# Refining an antibody Fv against a moth odorant binding protein

The target was putative odorant binding protein 6 from Pyralidae, possibly a single domain of it: MTTYLLVFVKIFLIQARTPEEIKGWFMQQGLACNNEYPITPEQMKMLQRHKIPDSENVKCLLACVFKKAQWLTDTGSFDIEKAKAISNEEFANSPEKKENAAKLFEECKSVNDKPVADGTKGCDRSYLATHCLVDNAPKFGFDLKHIHH

The starting binder was an antibody Fv with these heavy (HC) and light (LC) variable domains: VH: QVQLVQSGAEVKKPGASVKVSCKASGYTSKNLIMSWVRQAPGQGIEWMGWIIAYFGFANYAQKVQGRVTMTTDRSTSTAYMDLRSLRSDDTAVYYCARRPPLYSSKSSEDRRAGVWGQGTTVTVSS VL: DVVMTQSPLSLPVTLGQPASISCRSSQSLRFFFGETDLNWFQQRPGQSPRRLIYKVSNRDSGVPDRFSGSGSGTDFTLKISRVEAEDVGFYYCMQFFFMHETFGGGTKVEIK

Numbering runs sequentially along each chain and follows no antibody scheme. Binder residues carry an HC or LC label, and unlabelled residues belong to the target. Every structure and outcome here reflects a prediction model's view of the interface, and none was measured in a laboratory.

The site was mostly helical. At the start, CDR-L1 and CDR-L3 covered R17, E21, G24, W25 and F26, with LC F33 reaching A69, Q70 and I86. CDR-H2 lay against L31, N34, P41 and M44, CDR-H1 hydrogen bonded to N34 and N35, and CDR-H3 touched Q28, Q29, A32 and K68. Each round mutated the working design, meaning the best one so far, and was compared with it.

## Round 1: HC Y103->E

With HC Y103->E in CDR-H3, computed binding went up. The tyrosine had packed against Q29 and K68, whereas the glutamate rested on A32 and formed a salt bridge with K68. Elsewhere, LC M99 gained packing against Q28 and L31 and a backbone hydrogen bond to Q28.

An acid is a natural partner for a lysine, so charge pairing is a plausible cause, although the new light chain contacts may also have contributed. This variant became the working design.

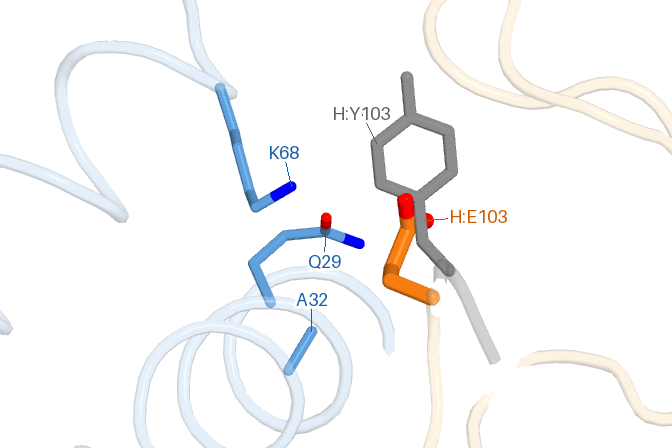
HC Y103->E near Q29, A32 and K68, with the old binder laid onto the new pose, the old side chain in gray, the new one in orange and target residues in blue. Here and below, any dashes link polar atoms that lie close in one sampled model; only those that persist from model to model count as bonds in the text.

## Round 2: LC S28->N/LC F31->W/LC F33->V/LC F98->L

The combination LC S28->N/LC F31->W/LC F33->V/LC F98->L left predicted affinity about the same. In CDR-L1, LC N28 made a backbone hydrogen bond to R17, which the serine had only grazed. LC W31 kept R17 and W25 while exchanging I22 for E21 and E90. LC V33 packed against W25, A69, Q70 and I86, where the phenylalanine had no stable contact in the working design.

In CDR-L3, LC L98 reproduced the phenylalanine's packing on E21, G24 and W25 and its backbone hydrogen bond to Q28. The added contacts brought no net advantage, and the mutations were not kept.

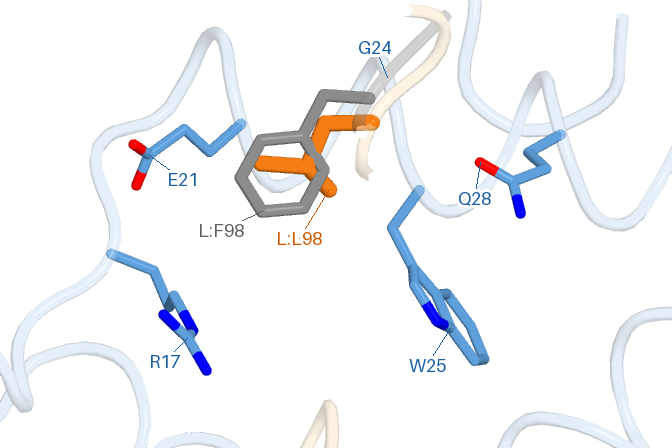
LC F98->L with target residues R17, E21, G24, W25 and Q28.

## Round 3: LC F31->L/LC F98->Y

LC F31->L/LC F98->Y was predicted to be harmless, but no improvement. The smaller LC L31 retained W25 and gave up R17 and I22. LC Y98 preserved the old contacts and added packing and a hydrogen bond with R17, as its extra hydroxyl would allow. HC N31 stopped packing on N34. Gains and losses may have cancelled, and the working design stayed as it was.

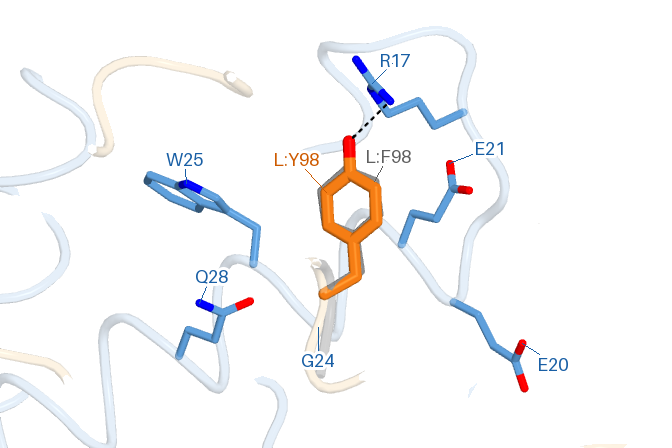
LC F98->Y among R17, E20, E21, G24, W25 and Q28.

## Round 4: HC F55->L/LC F97->S

The variant carrying HC F55->L/LC F97->S ranked level with the working design. In CDR-H2, HC F55 had spread across L31, N34, I39, T40, P41 and M44, while the leucine reached only I39. LC position 97, in CDR-L3, hardly met the target before or after. Packing of HC N31 on N34 and LC F98 on G24 was also lost.

The contacts do not explain why so much packing could go at no apparent cost, though leucine did keep the position hydrophobic. Neither mutation was carried forward.

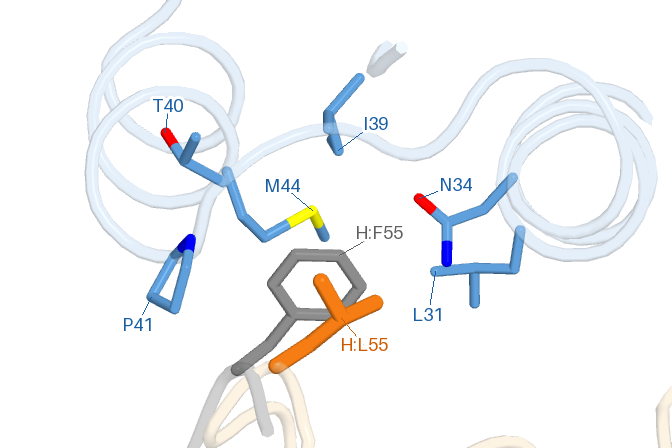
HC F55->L beside L31, N34, I39, T40, P41 and M44.

## Round 5: HC Y54->R

Computed binding held steady after HC Y54->R in CDR-H2. The tyrosine had packed on P41, and the arginine instead hydrogen bonded to the backbone of I39. Farther away, LC Q27 gained a hydrogen bond to E21 and LC F32 settled against A69 and W71, while HC N31 and LC F98 lost their packing on N34 and G24, respectively.

A long hydrogen bond donor could apparently stand in for the ring beside this target loop. With nothing gained, the tyrosine stayed.

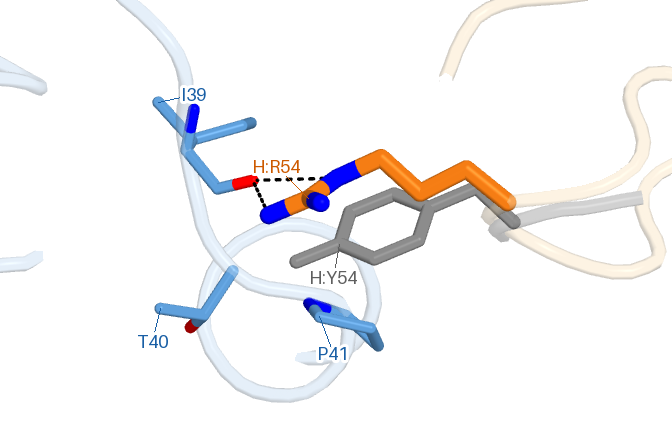
HC Y54->R next to I39, T40 and P41.

## Round 6: HC F57->L/LC F98->A

Predicted affinity increased with HC F57->L/LC F98->A. In CDR-H2, HC L57 kept the phenylalanine's packing on M27 and M44 but no longer reached Q48. LC A98 lost W25, yet still packed on E21 and G24 and held the backbone hydrogen bond to Q28. HC N31 again lost its packing on N34.

Both side chains shrank, so added contact cannot account for the gain. Leucine suits a pair of methionines, and alanine may let the loop sit comfortably against the helix at G24, but neither mutation was tested alone. Both entered the working design.

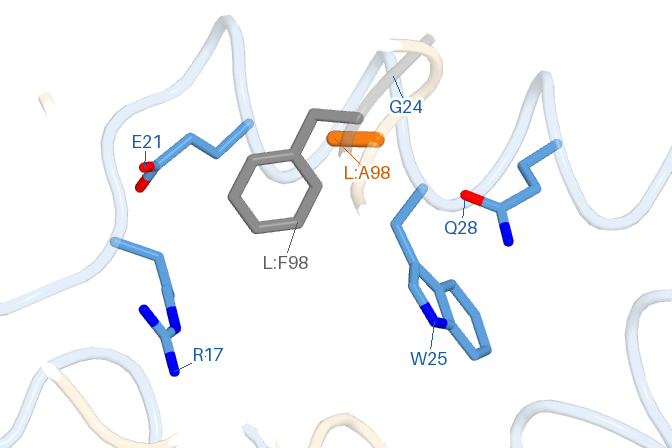
LC F98->A with R17, E21, G24, W25 and Q28.

## Round 7: HC K106->R/LC F31->M/LC G34->T/LC H100->K

The design with HC K106->R/LC F31->M/LC G34->T/LC H100->K was expected to be a stronger binder. HC position 106, in CDR-H3, had no lasting target contact with either side chain. The flexible LC M31 added E21 and I22 to the phenylalanine's contacts with R17 and W25. Two previously idle positions also engaged: LC T34 in CDR-L1 packed on and hydrogen bonded to W25, and LC K100 in CDR-L3 formed a salt bridge with E20.

LC F32 gained packing on A69 and W71 and a backbone hydrogen bond to Q70. Against this, HC L102 left Q28, LC F33 left Q70, and LC M99 lost its backbone hydrogen bond to Q28. A closer fit around W25 and a new charge pair are reasonable explanations, but the credit cannot be divided. All four mutations were carried forward.

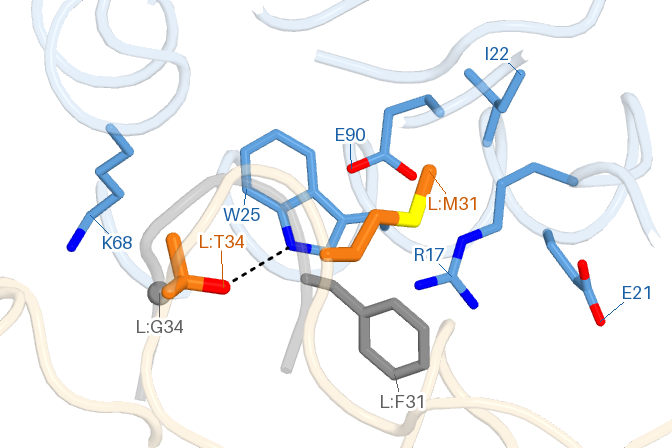
LC F31->M/LC G34->T with R17, E21, I22, W25, K68 and E90.

## Round 8: HC S107->L

HC S107->L made no appreciable difference to computed binding. Neither serine nor leucine at this CDR-H3 position made steady contact with the target, so the added hydrophobic surface had no partner there. The mutation was dropped.

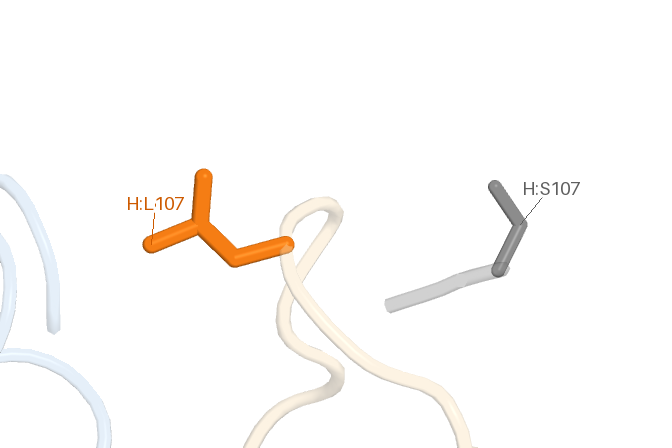
HC S107->L, with the old binder laid onto the new pose and no target residue close enough to draw.

## Round 9: HC K30->R/LC M99->L

For HC K30->R/LC M99->L, predicted affinity was essentially unchanged. HC R30, in CDR-H1, reached P38, whereas the lysine had no stable partner. LC L99 kept the methionine's packing on G24, M27 and Q28, lost L31, and gained a backbone hydrogen bond to Q28. These conservative exchanges were not adopted.

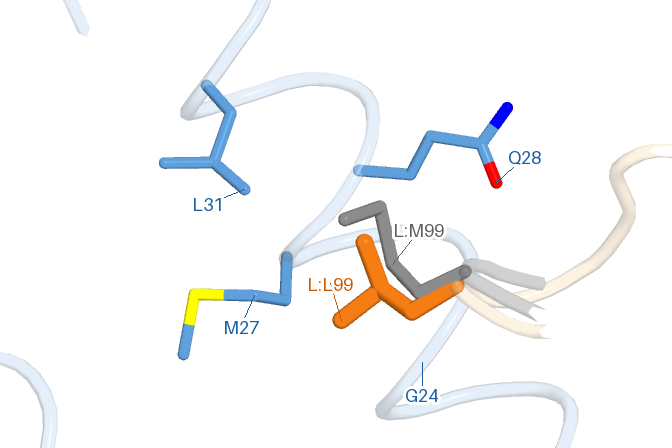
LC M99->L against G24, M27, Q28 and L31.

## Round 10: LC F97->L

LC F97->L ranked neither higher nor lower. The phenylalanine had by now come to pack on E21, while the leucine only brushed R17 and Q28. LC F96 gained a backbone hydrogen bond to Q28, and LC T34 lost both its packing and its hydrogen bond with W25. Neither the ring at LC position 97 nor the threonine's contacts therefore seemed essential. The working design was retained.

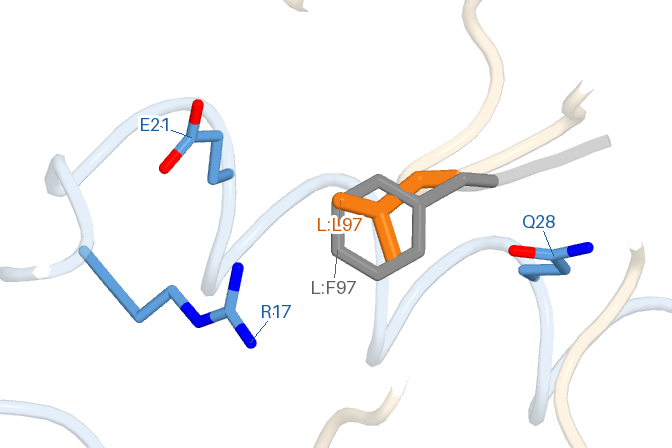
LC F97->L near R17, E21 and Q28.

## Round 11: HC S107->L/LC M99->L

Pairing the mutations HC S107->L/LC M99->L was predicted to be neutral. HC L107 again found no partner, and LC L99 again traded packing on L31 for a backbone hydrogen bond to Q28. HC N31 gained a hydrogen bond to the backbone of L31, while LC T34 lost its hydrogen bond to W25 and LC K100 its salt bridge with E20.

The level result cautions against attributing the gain in round 7 to those two polar contacts alone. The pair was not kept.

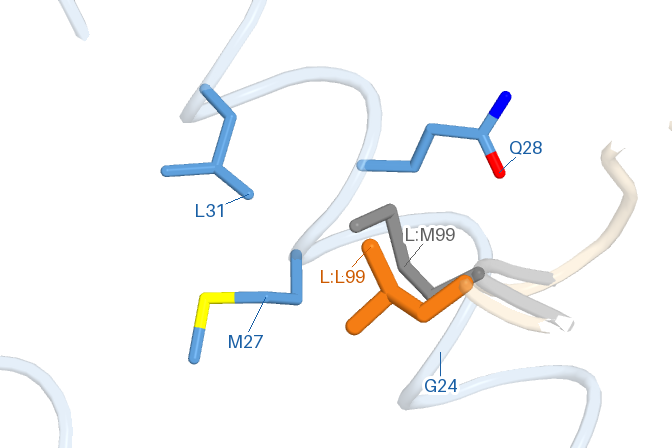
LC M99->L with G24, M27, Q28 and L31.

## Round 12: HC Y54->V

With HC Y54->V, computed binding went down. The tyrosine's packing on P41 dwindled to a glancing touch. Valine is short and has no side chain donor, so it offered neither the ring's packing nor the hydrogen bond to I39 that arginine had supplied in round 5. Together, these variants suggest that the position needed enough reach to engage the target. The tyrosine was retained.

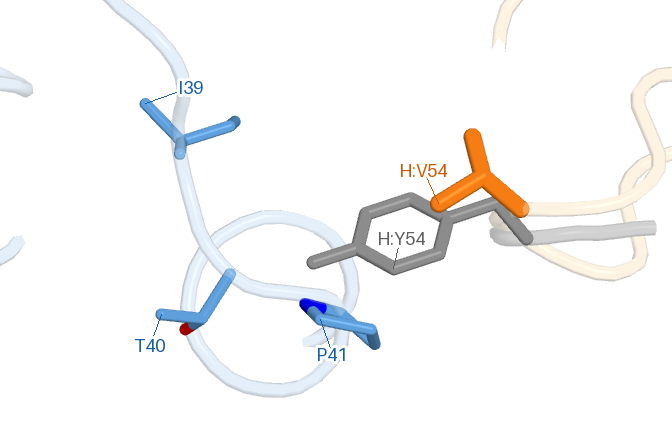
HC Y54->V beside I39, T40 and P41.

## Round 13: HC I52->V/HC L102->G/HC S104->D/HC S105->E

The set HC I52->V/HC L102->G/HC S104->D/HC S105->E ranked lower. HC V52, in CDR-H2, still packed on L31. In CDR-H3, replacing HC L102 with glycine removed its packing on L31 and left only slight contact with A32, although HC P101 moved onto L31. Neither new acid made a steady contact, even though HC S104 had grazed K68. LC T34 also lost its hydrogen bond to W25.

Loss of the leucine's hydrophobic cover is a plausible cause, but greater loop flexibility or the unpaired charges could have contributed. The set was rejected.

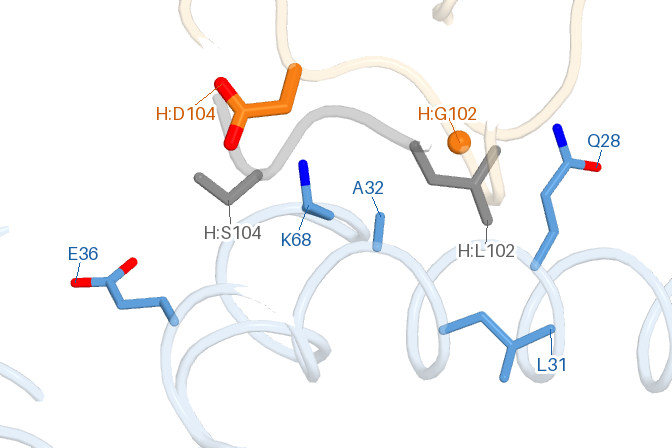
HC L102->G/HC S104->D near Q28, L31, A32, E36 and K68.

## Round 14: LC M99->L

On its own, LC M99->L left computed binding about where it had been. This time the leucine packed on M27, Q28 and L31, lost G24, and again made the backbone hydrogen bond to Q28. In line with rounds 9 and 11, either aliphatic side chain appeared to suit this face of the helix. The methionine stayed.

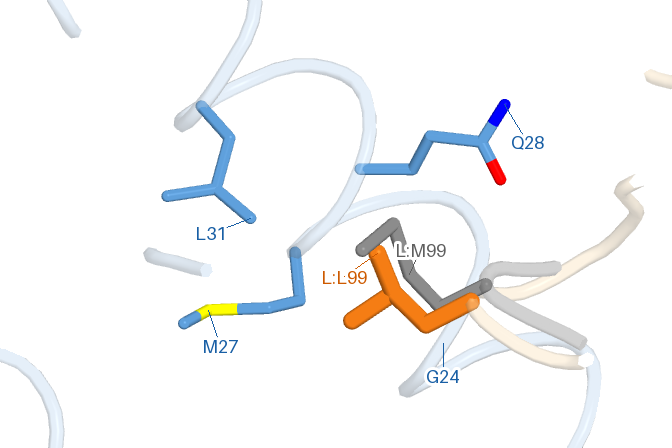
LC M99->L alongside G24, M27, Q28 and L31.

## Round 15: HC I33->E/HC F55->D

Predicted affinity decreased sharply with HC I33->E/HC F55->D. HC position 33, in CDR-H1, had no steady target contact in either form. HC D55 abandoned the whole patch of L31, N34, I39, T40, P41 and M44 and merely brushed K45. HC L102 regained Q28, and LC T34 lost its hydrogen bond to W25.

Leucine at HC position 55 had also shed most of this packing in round 4 without penalty, so lost contact alone is an insufficient explanation. Placing a charge beside a largely nonpolar patch may have been costly, or HC E33 may have disturbed the antibody's own loops. Both mutations were discarded.

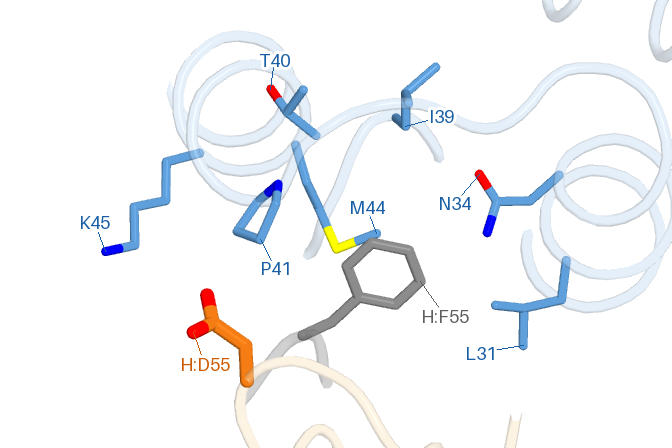
HC F55->D with L31, N34, I39, T40, P41, M44 and K45.

## The resulting design

The best design was the one from round 7, carrying HC F57->L/HC Y103->E/HC K106->R and LC F31->M/LC G34->T/LC F98->A/LC H100->K. It ranked far higher than the start, and its interface was predicted with confidence.

Its sequence was: VH: QVQLVQSGAEVKKPGASVKVSCKASGYTSKNLIMSWVRQAPGQGIEWMGWIIAYFGLANYAQKVQGRVTMTTDRSTSTAYMDLRSLRSDDTAVYYCARRPPLESSRSSEDRRAGVWGQGTTVTVSS VL: DVVMTQSPLSLPVTLGQPASISCRSSQSLRMFFTETDLNWFQQRPGQSPRRLIYKVSNRDSGVPDRFSGSGSGTDFTLKISRVEAEDVGFYYCMQFFAMKETFGGGTKVEIK

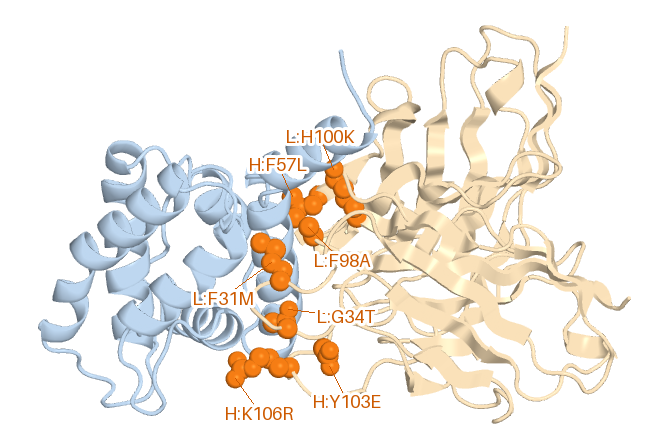
The whole final complex, with the target in pale blue, the binder in pale orange and side chains that differ from the start as orange spheres.

## What this target wants from a binder

The predictions favored hydrophobic cover over two neighboring regions. In the light chain, LC M31, LC F32 and LC T34 gathered around W25, with LC F32 extending to F26, A69, W71 and I86. LC position 98 needed no more than alanine and kept its backbone hydrogen bond to Q28 in every substitution, while LC position 99 accepted methionine or leucine. In the heavy chain, HC I52, HC F55, HC L57 and HC L102 covered the surface formed by L31, A32, P41 and M44. HC position 54 was best served by a long side chain, either tyrosine or arginine.

Charges were favored where they found a partner, as HC E103 did with K68 and LC K100 with E20. Neither pair should be treated as indispensable: the first was not among the final model's contacts, and the second was lost once without penalty.

The predictions argued against shortening HC position 54 to valine and, with less certainty because the mutations came in groups, against glycine at HC position 102 or unpaired acids at HC positions 33, 55, 104 and 105. Extra bulk at HC position 107, which did not reach the target, offered no predicted benefit.